Recognition of a Pseudomonas phosphopantetheine-binding protein by an antibody Fv

The site on this Pseudomonas phosphopantetheine-binding protein mixed acidic and nonpolar side chains across helices and loops. A binder therefore had to cover hydrocarbon surface without stranding neighboring carboxylates, which give up their water reluctantly. Every structure and outcome described here was computed, and none was measured.

Target sequence: MAIVLEREVIEEFLLESLADLLEVPATELATDVAFDRYGIDSASVVELTAKLQTLVGRKLDATLLYDHPTIETLSTYLASDGE

Starting Fv: VH: QVQLVQSGAEVKKPGSSVKVSCKASGGTSPYYRIGWVRQAPGQGLEWVGSVENITGITNYARKFQGRVTITADKSSNIAYMELTSLRFEDTAVYYCAREGFVLRRRGTGRRGRYLDVWGQGTTVTVSS VL: QSALTQPPSASGSPGQSVTISCTGTYNDVGDLDYVSWYQQHAGKVPKLMIFEVSKRPSGVPDRFSGSKSGNTASLTVSGLQAEDEADYYCSSFDDYNRQIVFGGGTKLTVL

The predicted pose of the binder on its target:
């Protein structure tokens, strides 16, 4: 059974994960800017998707970050799709 | 009613290592962060670092970078702080505490964090 | 030097009000929009008294209040009681460096 997390928890996790992955301060990341604007590459997309699978406890589509391309839209999707 | 229970007091020699545990129980949130705060005798509070319990992402205070390792065991709800190359000035009470968070407002401000539940503390004495 | 500056001591008589200040050294270090306050009696663990500037956790009496103005946050203890004698620490999160920062602490004495 998948773990249902609040959107705010997922947003906090995304900010920490992206800051760590991109090696930038979290203050340089905006929740409404597309991930590709930060220069995220294919390897980083795979890594972030794997971290998100661990967080939510369920498999996630390979297209996840393309379908939900900002911290805001992705956290909203993951909070609503935890059934 | 989250409770944090820490391992017992330690007496260590200079140059050795210490590993303190912090078991979380009674919480309802599946996601949390455990921070570590130390207090030397007669001194103030000093944050050491933290870990989140699901994937093990850490933040360390710059002062401790390279000497501290903080981990979390998701299956047991136990967090650990290991401090290596101990010095006399590492003598302190080491607290674990759960870190709450506050999201930044869209387009403005910064995130907030605070320490809402504290463990009882673990005294570490570094003595020859 | 701490990025959050507190007076080392404060005092008041029973029934009066005392205010303890916490000033950020630079605007972008220790964001005071989310300051928290901790009480620590001698030999005891710290306890969260105020978070997000002015919010009280359950069980903290309403005579403890928090506010901020500019880069200074304040903890006010009204109706001062003998058991309020303790050390008080402010804290903030330095989001740029992803670190929690504490003030140096204020020893509150009840006369």
């Amino acid at each position: 059974m998948a773990i249902v997390l609040e959107r705010e928890v997922i947003e906090e996790f995304l900010l920490e994960s992206l800051a760590d992955l991109l090696e930038v301060p979290a203050t340089e990341l905006a929740t409404d800017v597309a991930f590709d604007r930060y220069g995220i590459d294919s390897a980083s997309v795979v890594e972030l998707t794997a971290k998100l699978q661990t967080l939510v406890g369920r498999k996630l589509d390979a297209t996840l970050l393309y379908d939900h391309p900002t911290i805001e839209t992705l956290s909203t999707y993951l909070a609503s799709d935890g059934e | 009613q989250v409770q944090l229970v820490q391992s017992g007091a330690e007496v260590k020699k200079p140059g050795s290592s210490v590993k303190v545990s912090c078991k979380a129980s009674g919480g309802t949130s599946p996601y949390y962060r455990i921070g570590w705060v130390r207090q030397a005798p007669g001194q103030g509070l000093e944050w050491v670092g933290s870990v989140e319990n699901i994937t093990g992402i850490t933040n360390y205070a710059r002062k401790f970078q390279g000497r501290v390792t903080i981990t979390a065991d998701k299956s047991s709800n136990i967090a650990y702080m290991e401090l290596t190359s101990l010095r006399f000035e590492d003598t302190a009470v080491y607290y674990c505490a759960r870190e709450g968070f506050v999201l930044r407002r869209r387009g403005t401000g910064r995130r907030g964090r605070y320490l809402d539940v504290w463990g009882q503390g673990t005294t570490v004495t570094v003595s020859s | 030097q701490s990025a959050l500056t507190q007076p080392p001591s404060a005092s008041g008589s029973p029934g009066q009000s005392v205010t303890i200040s916490c000033t950020g050294t630079y605007n972008d270090v220790g964001d005071l929009d989310y300051v928290s306050w901790y009480q620590q009696h001698a030999g005891k663990v710290p306890k969260l008294m105020i978070f997000e500037v002015s919010k009280r956790p359950s069980g903290v009496p309403d005579r403890f209040s928090g506010s901020k103005s500019g880069n200074t946050a304040s903890l006010t203890v009204s109706g001062l009681q003998a058991e309020d004698e303790a050390d008080y620490y402010c804290s903030s999160f330095d989001d740029y460096n992803r670190q929690i920062v504490f003030g140096g602490g204020t020893k509150l004495t009840v006369l």

H: and L: mark the binder's heavy and light chains, each numbered sequentially rather than by an antibody convention; unprefixed residues belong to the target. Each step edited the parent, the best design up to that point.

Step 1. Tyrosine in place of H:Arg113, with asparagine in place of L:Asp95, appeared in the model to impair binding severely. The arginine, in CDR-H3, had formed salt bridges with Glu12 and Glu16, while the CDR-L3 aspartate lay against Thr27. No reliable complex emerged. Lost charge pairing was a plausible cause, although the edits were not separated.

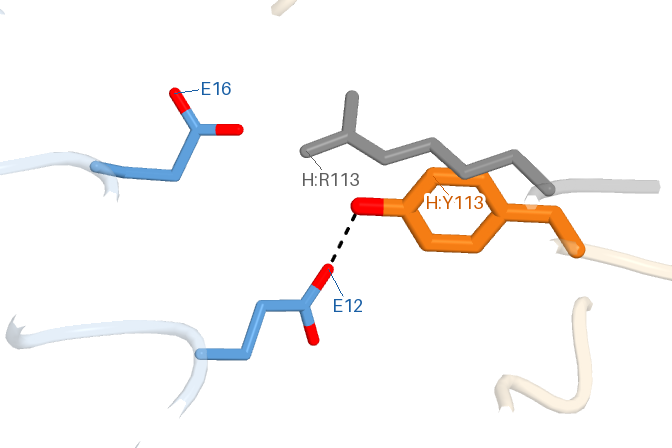
Tyrosine in place of H:Arg113 near Glu12 and Glu16, with the old side chain gray, the new one orange and target residues blue. Only one of the repeated predictions is pictured each time, with dashes for its possible hydrogen bonds; the text counts only contacts that most of the models share.

Step 2. Tyrosine in place of H:Leu103 and asparagine in place of L:Tyr96 were predicted to make the binder far less potent than the parent. The CDR-H3 leucine had rested on Glu8, Glu11 and Glu12, and the CDR-L3 tyrosine on Pro25. The variant could not be placed confidently; the bulkier ring at H:103 may have fitted poorly.

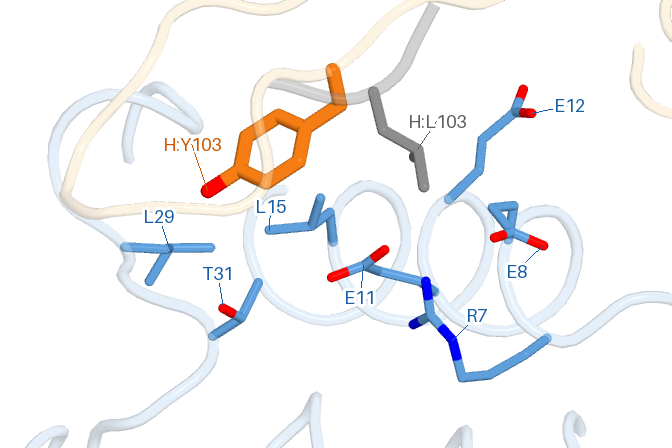
Tyrosine in place of H:Leu103, with Glu8, Glu11, Glu12 and Leu15.

Step 3. With lysine in place of H:Ser29, glutamine in place of H:Glu52 and phenylalanine in place of H:Val102, the modeled interface bound much worse. Only the CDR-H2 glutamate had grazed the target, at Phe13; the others had no lasting contact. These sparse contacts did not explain why the binding geometry became uncertain.

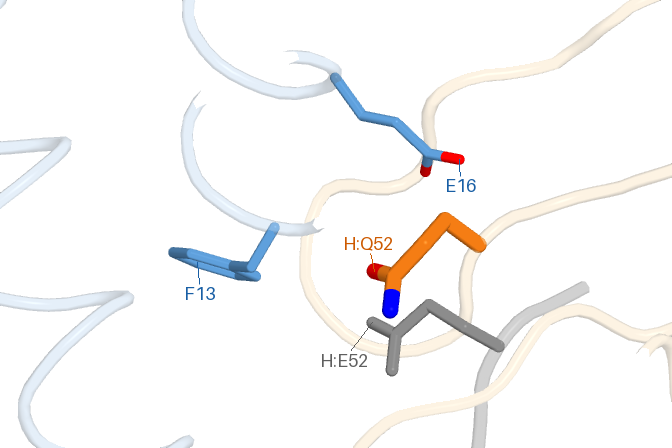
Glutamine in place of H:Glu52, with Phe13 and Glu16.

Step 4. Arginine in place of H:Phe101 and tyrosine in place of H:Arg104 appeared to weaken predicted binding sharply. Within CDR-H3, the phenylalanine had covered Glu8, Val9 and Glu12, and the arginine had hydrogen-bonded to the backbone of Ala26 and Leu29. No dependable pose remained. Offering positive charge to an acidic helix apparently could not compensate for the changes.

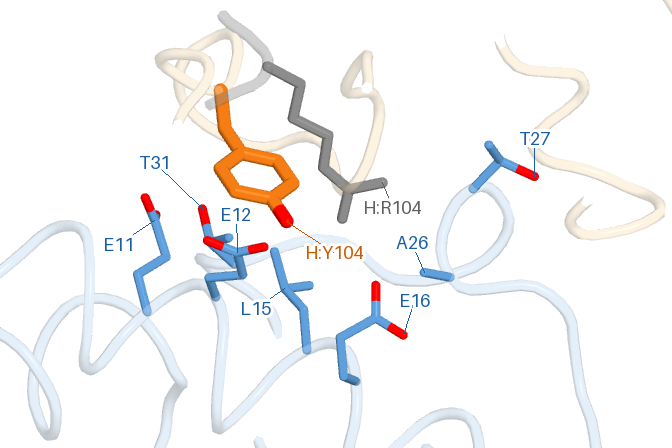
Tyrosine in place of H:Arg104, with Glu12, Leu15, Ala26 and Thr27.

Step 5. Histidine in place of H:Arg110 and arginine in place of L:Tyr96 were expected to render the binder more potent. The histidine reached Thr27 from a CDR-H3 position that had lacked steady contact, and the new arginine kept the tyrosine's contact with Pro25. Elsewhere, H:Thr55 gained Leu55, H:Ile57 gained Lys51 and the H:Gly107 backbone hydrogen-bonded to Thr31, while H:Pro30 lost Leu5. The benefit may have come from this wider settling. Both edits were carried forward.

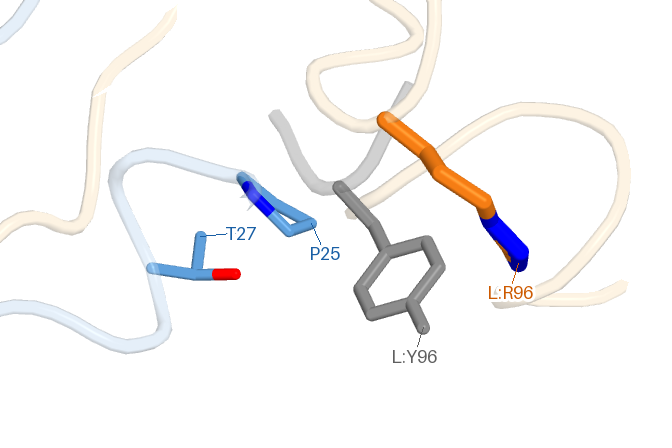
Arginine in place of L:Tyr96, with Pro25 and Thr27.

Step 6. For the variant with glycine in place of H:Arg105, the computed interface bound better. Neither residue touched the target steadily, so contacts offered no explanation. Glycine may have let CDR-H3 turn more easily, or relieved repulsion among its arginines. The variant became the parent.

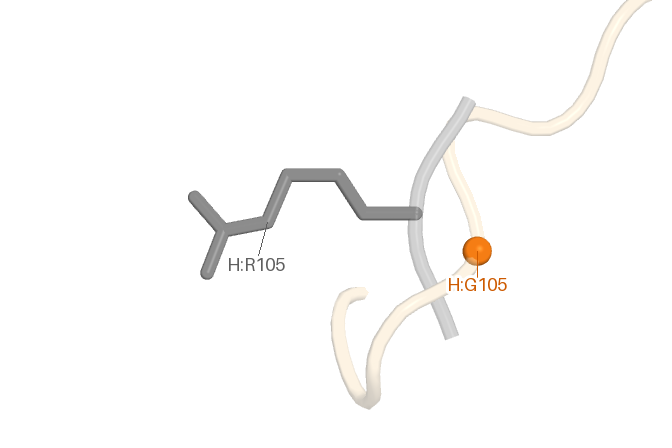
Glycine in place of H:Arg105, with no target residue near enough to draw.

Step 7. Histidine in place of H:Phe101 was modeled alone and appeared to impair binding greatly. The phenyl ring had lain across Glu8, Val9 and Glu12; with the smaller, polar imidazole, no convincing complex formed. This suggested a need for nonpolar surface against the valine and the glutamates' methylene groups.

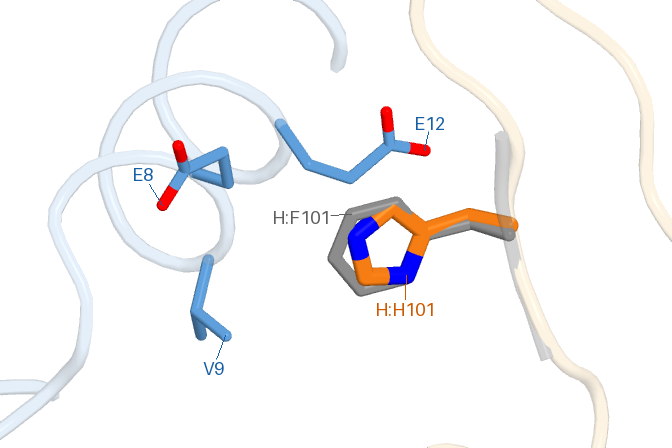
Histidine in place of H:Phe101, with Glu8, Val9 and Glu12.

Step 8. Lysine in place of H:Tyr31 and leucine in place of H:Ile54 were predicted to leave the binder far less potent. The CDR-H1 tyrosine had met Val9 and Leu55, and the CDR-H2 isoleucine Ile3, Thr54 and Leu55. The variant found no secure orientation. A charge on this hydrophobic patch was a likely liability, though altered branching at H:54 could also have mattered.

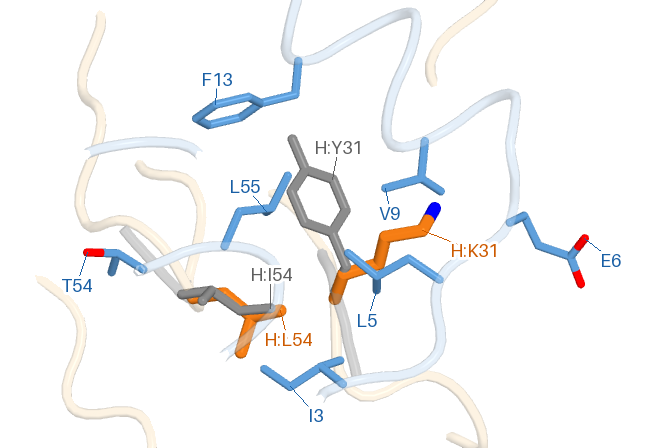
Lysine in place of H:Tyr31 and leucine in place of H:Ile54, overlaid on the parent's pose near Ile3, Val9, Thr54 and Leu55.

Step 9. With tyrosine in place of H:Leu103 and serine in place of H:Thr108, the predicted interface bound much worse. Tyrosine touched and hydrogen-bonded to Glu11 but gave up the leucine's packing on Glu8 and Glu12. Serine, like threonine, only brushed Leu29 and Thr31, and the backbone hydrogen bond between H:Gly107 and Thr31 disappeared. The new polar contact seemed poor payment for the lost fit.

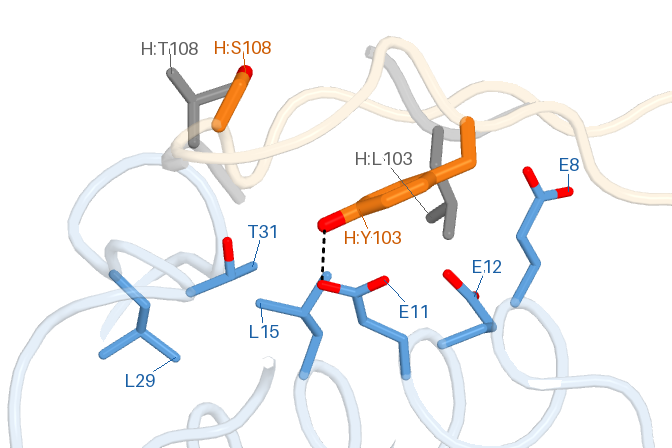
Tyrosine in place of H:Leu103 and serine in place of H:Thr108, with Glu8, Glu11, Glu12, Leu29 and Thr31.

Step 10. Threonine in place of H:Gly109, leucine in place of H:Arg113 and serine in place of L:Asp95 appeared to damage modeled binding heavily. The glycine had paired backbone to backbone with Leu29, the arginine had bridged Glu12 and Glu16, and the aspartate had skimmed Pro25 through Thr27. No trustworthy pose resulted. Either a constrained loop or lost charge could have been responsible.

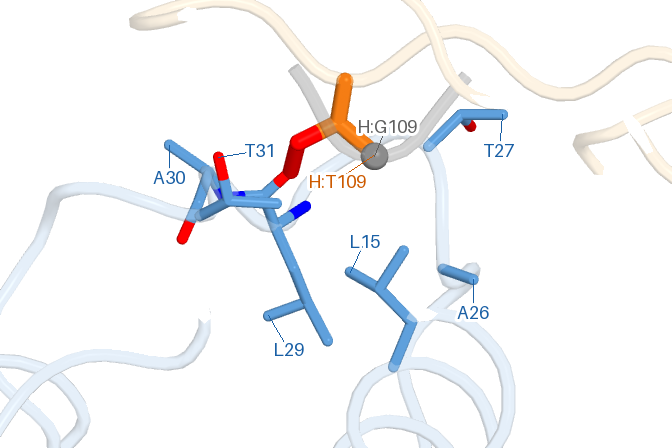
Threonine in place of H:Gly109, with Ala26, Thr27, Leu29 and Thr31.

Step 11. Valine in place of H:Pro30, serine in place of H:Thr55 and lysine in place of L:Arg96 were expected to make the binder more potent. Valine preserved the CDR-H1 contact with Ile3, while lysine only grazed Pro25. In CDR-H2, serine kept Phe13 but exchanged Thr54 and Leu55 for Lys51, and H:Glu52 settled against Phe13. Removing a methyl group may have helped that loop seat, although no edit was isolated. All three entered the parent.

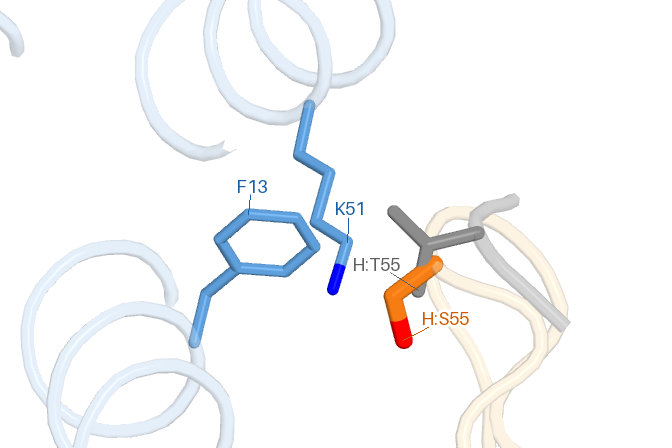
Serine in place of H:Thr55 near Phe13 and Lys51, with the earlier binder overlaid on the new pose.

Step 12. With phenylalanine in place of H:Tyr31, leucine in place of H:Ile57 and tyrosine in place of H:Arg111, the computed interface bound far worse. Phenylalanine kept Val9, Phe13 and Leu55 and added Glu12; leucine lost Ser17. Tyrosine replaced the arginine's salt bridges to Glu12 and Glu16 with a hydrogen bond to Glu16. Although H:Arg106 gained a salt bridge to Glu72, H:Phe101 lost Val9 and H:Leu103 lost Glu8 and Glu12, suggesting that CDR-H3 had loosened from the helix.

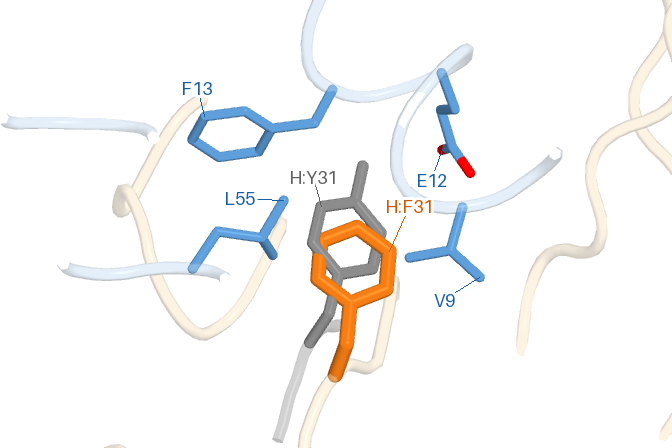
Phenylalanine in place of H:Tyr31, with Val9, Glu12, Phe13 and Leu55.

Step 13. Phenylalanine in place of both H:Val30 and H:Arg33, with arginine in place of L:Asp95, appeared to reduce predicted binding drastically. The valine had touched Ile3, the CDR-H1 arginine had paired with Glu16, and the aspartate had hydrogen-bonded to the Ala26 backbone. The complex could no longer be modeled with confidence, perhaps because those polar partnerships were disrupted.

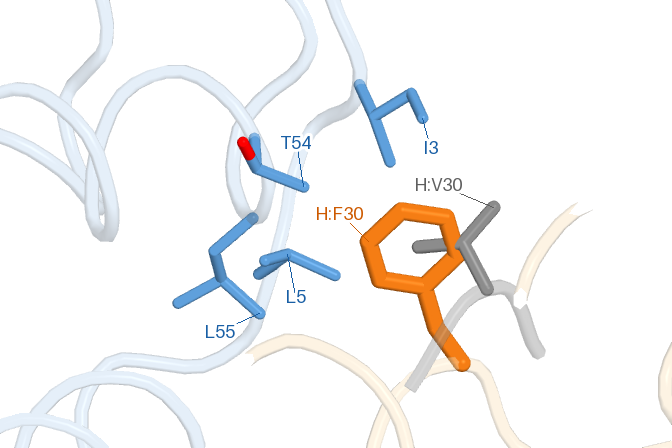
Phenylalanine in place of H:Val30, with Ile3, Leu5, Thr54 and Leu55.

Step 14. Proline in place of H:Val30 and phenylalanine in place of H:Leu103 were computed to render the binder much less potent. Proline retained Ile3, but phenylalanine held only Glu8, losing Glu11 and Glu12. The hydrogen bonds from H:Gly107 to Thr31 and L:Asp95 to Ala26 also vanished. Since earlier parents had carried the proline, the ring was the likelier cause.

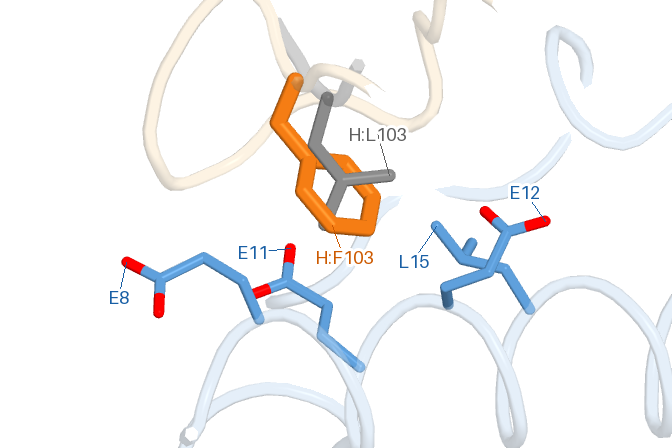
Phenylalanine in place of H:Leu103, with Glu8, Glu11, Glu12 and Leu15.

Step 15. With tyrosine in place of H:Phe101 and leucine in place of H:Gly107, the modeled interface bound far worse. One edit added a hydroxyl to the ring covering Glu8, Val9 and Glu12; the other added bulk where the backbone had bonded to Thr31. Either could have explained the absence of a well-defined pose.

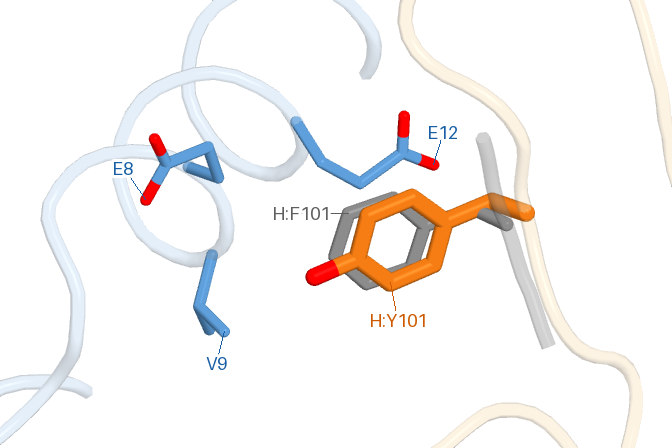
Tyrosine in place of H:Phe101, with Glu8, Val9 and Glu12.

Step 16. Leucine in place of H:Arg111 and asparagine in place of H:Arg113 appeared to impair computed binding profoundly. Both arginines had paired with Glu12 and Glu16, which neutral replacements could not do. No reliable complex was found, consistent with these charges anchoring CDR-H3.

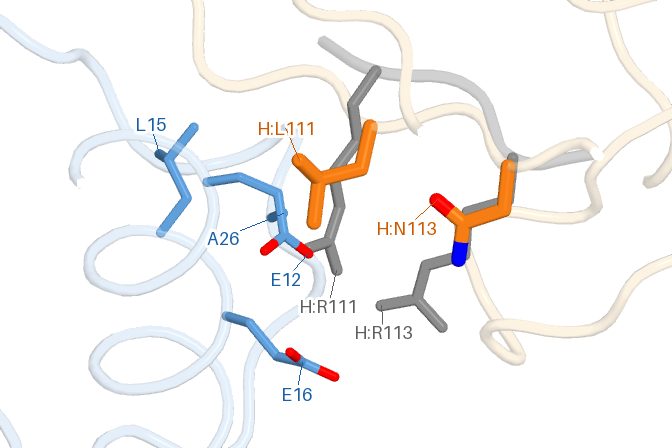
Leucine in place of H:Arg111 and asparagine in place of H:Arg113, with Glu12, Leu15, Glu16 and Ala26.

Step 17. Phenylalanine in place of H:Val30 and serine in place of L:Tyr26 were predicted to make the binder less potent. The ring kept Ile3 and also reached Leu55, but the CDR-L1 serine lost the tyrosine's faint touch on Thr27, and L:Arg98 no longer lay against Ala19. Extra hydrophobic contact thus did not guarantee a gain, though neither edit could be singled out.

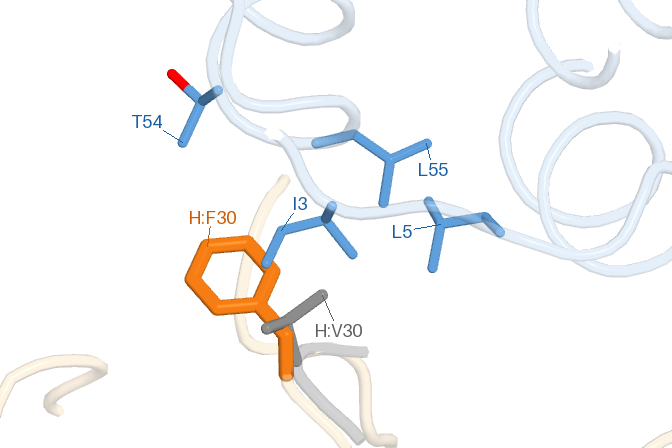
Phenylalanine in place of H:Val30, with Ile3, Leu5, Thr54 and Leu55.

The best design was that of step 11, which had a confidently modeled interface and was predicted to bind far better than the starting Fv. Its changes from the start were H:Val30, H:Ser55, H:Gly105, H:His110 and L:Lys96.

Final Fv: VH: QVQLVQSGAEVKKPGSSVKVSCKASGGTSVYYRIGWVRQAPGQGLEWVGSVENISGITNYARKFQGRVTITADKSSNIAYMELTSLRFEDTAVYYCAREGFVLRGRGTGHRGRYLDVWGQGTTVTVSS VL: QSALTQPPSASGSPGQSVTISCTGTYNDVGDLDYVSWYQQHAGKVPKLMIFEVSKRPSGVPDRFSGSKSGNTASLTVSGLQAEDEADYYCSSFDDKNRQIVFGGGTKLTVL

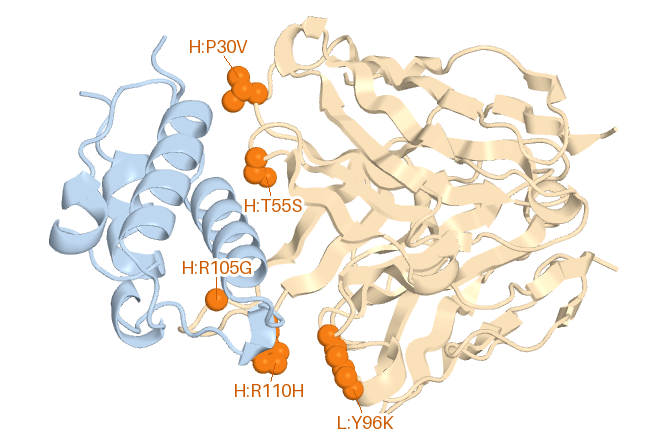
The final complex, with the target pale blue, the binder pale orange and side chains that differ from the start as orange spheres.

The predictions favored positive charge facing the acidic helix: H:Arg111 and H:Arg113 at Glu12 and Glu16, H:Arg33 at Glu16, and L:Arg98 at Asp20. Beside these, they favored fitted nonpolar side chains, with H:Phe101 over Val9, an aliphatic H:Leu103 among Glu8, Glu11 and Glu12, and H:Tyr31 and H:Ile54 on the Phe13 and Leu55 patch. Along the target's loop, the preferred design kept H:Gly107 and H:Gly109 for backbone pairing and L:Asp95 at Ala26. Predicted gains came from edits at the margins of this core. The results argued against neutralizing the salt-bridging arginines, adding polarity at H:101, placing rings at H:103 or enlarging the paired glycines, although only the H:101 preference was tested by a lone edit.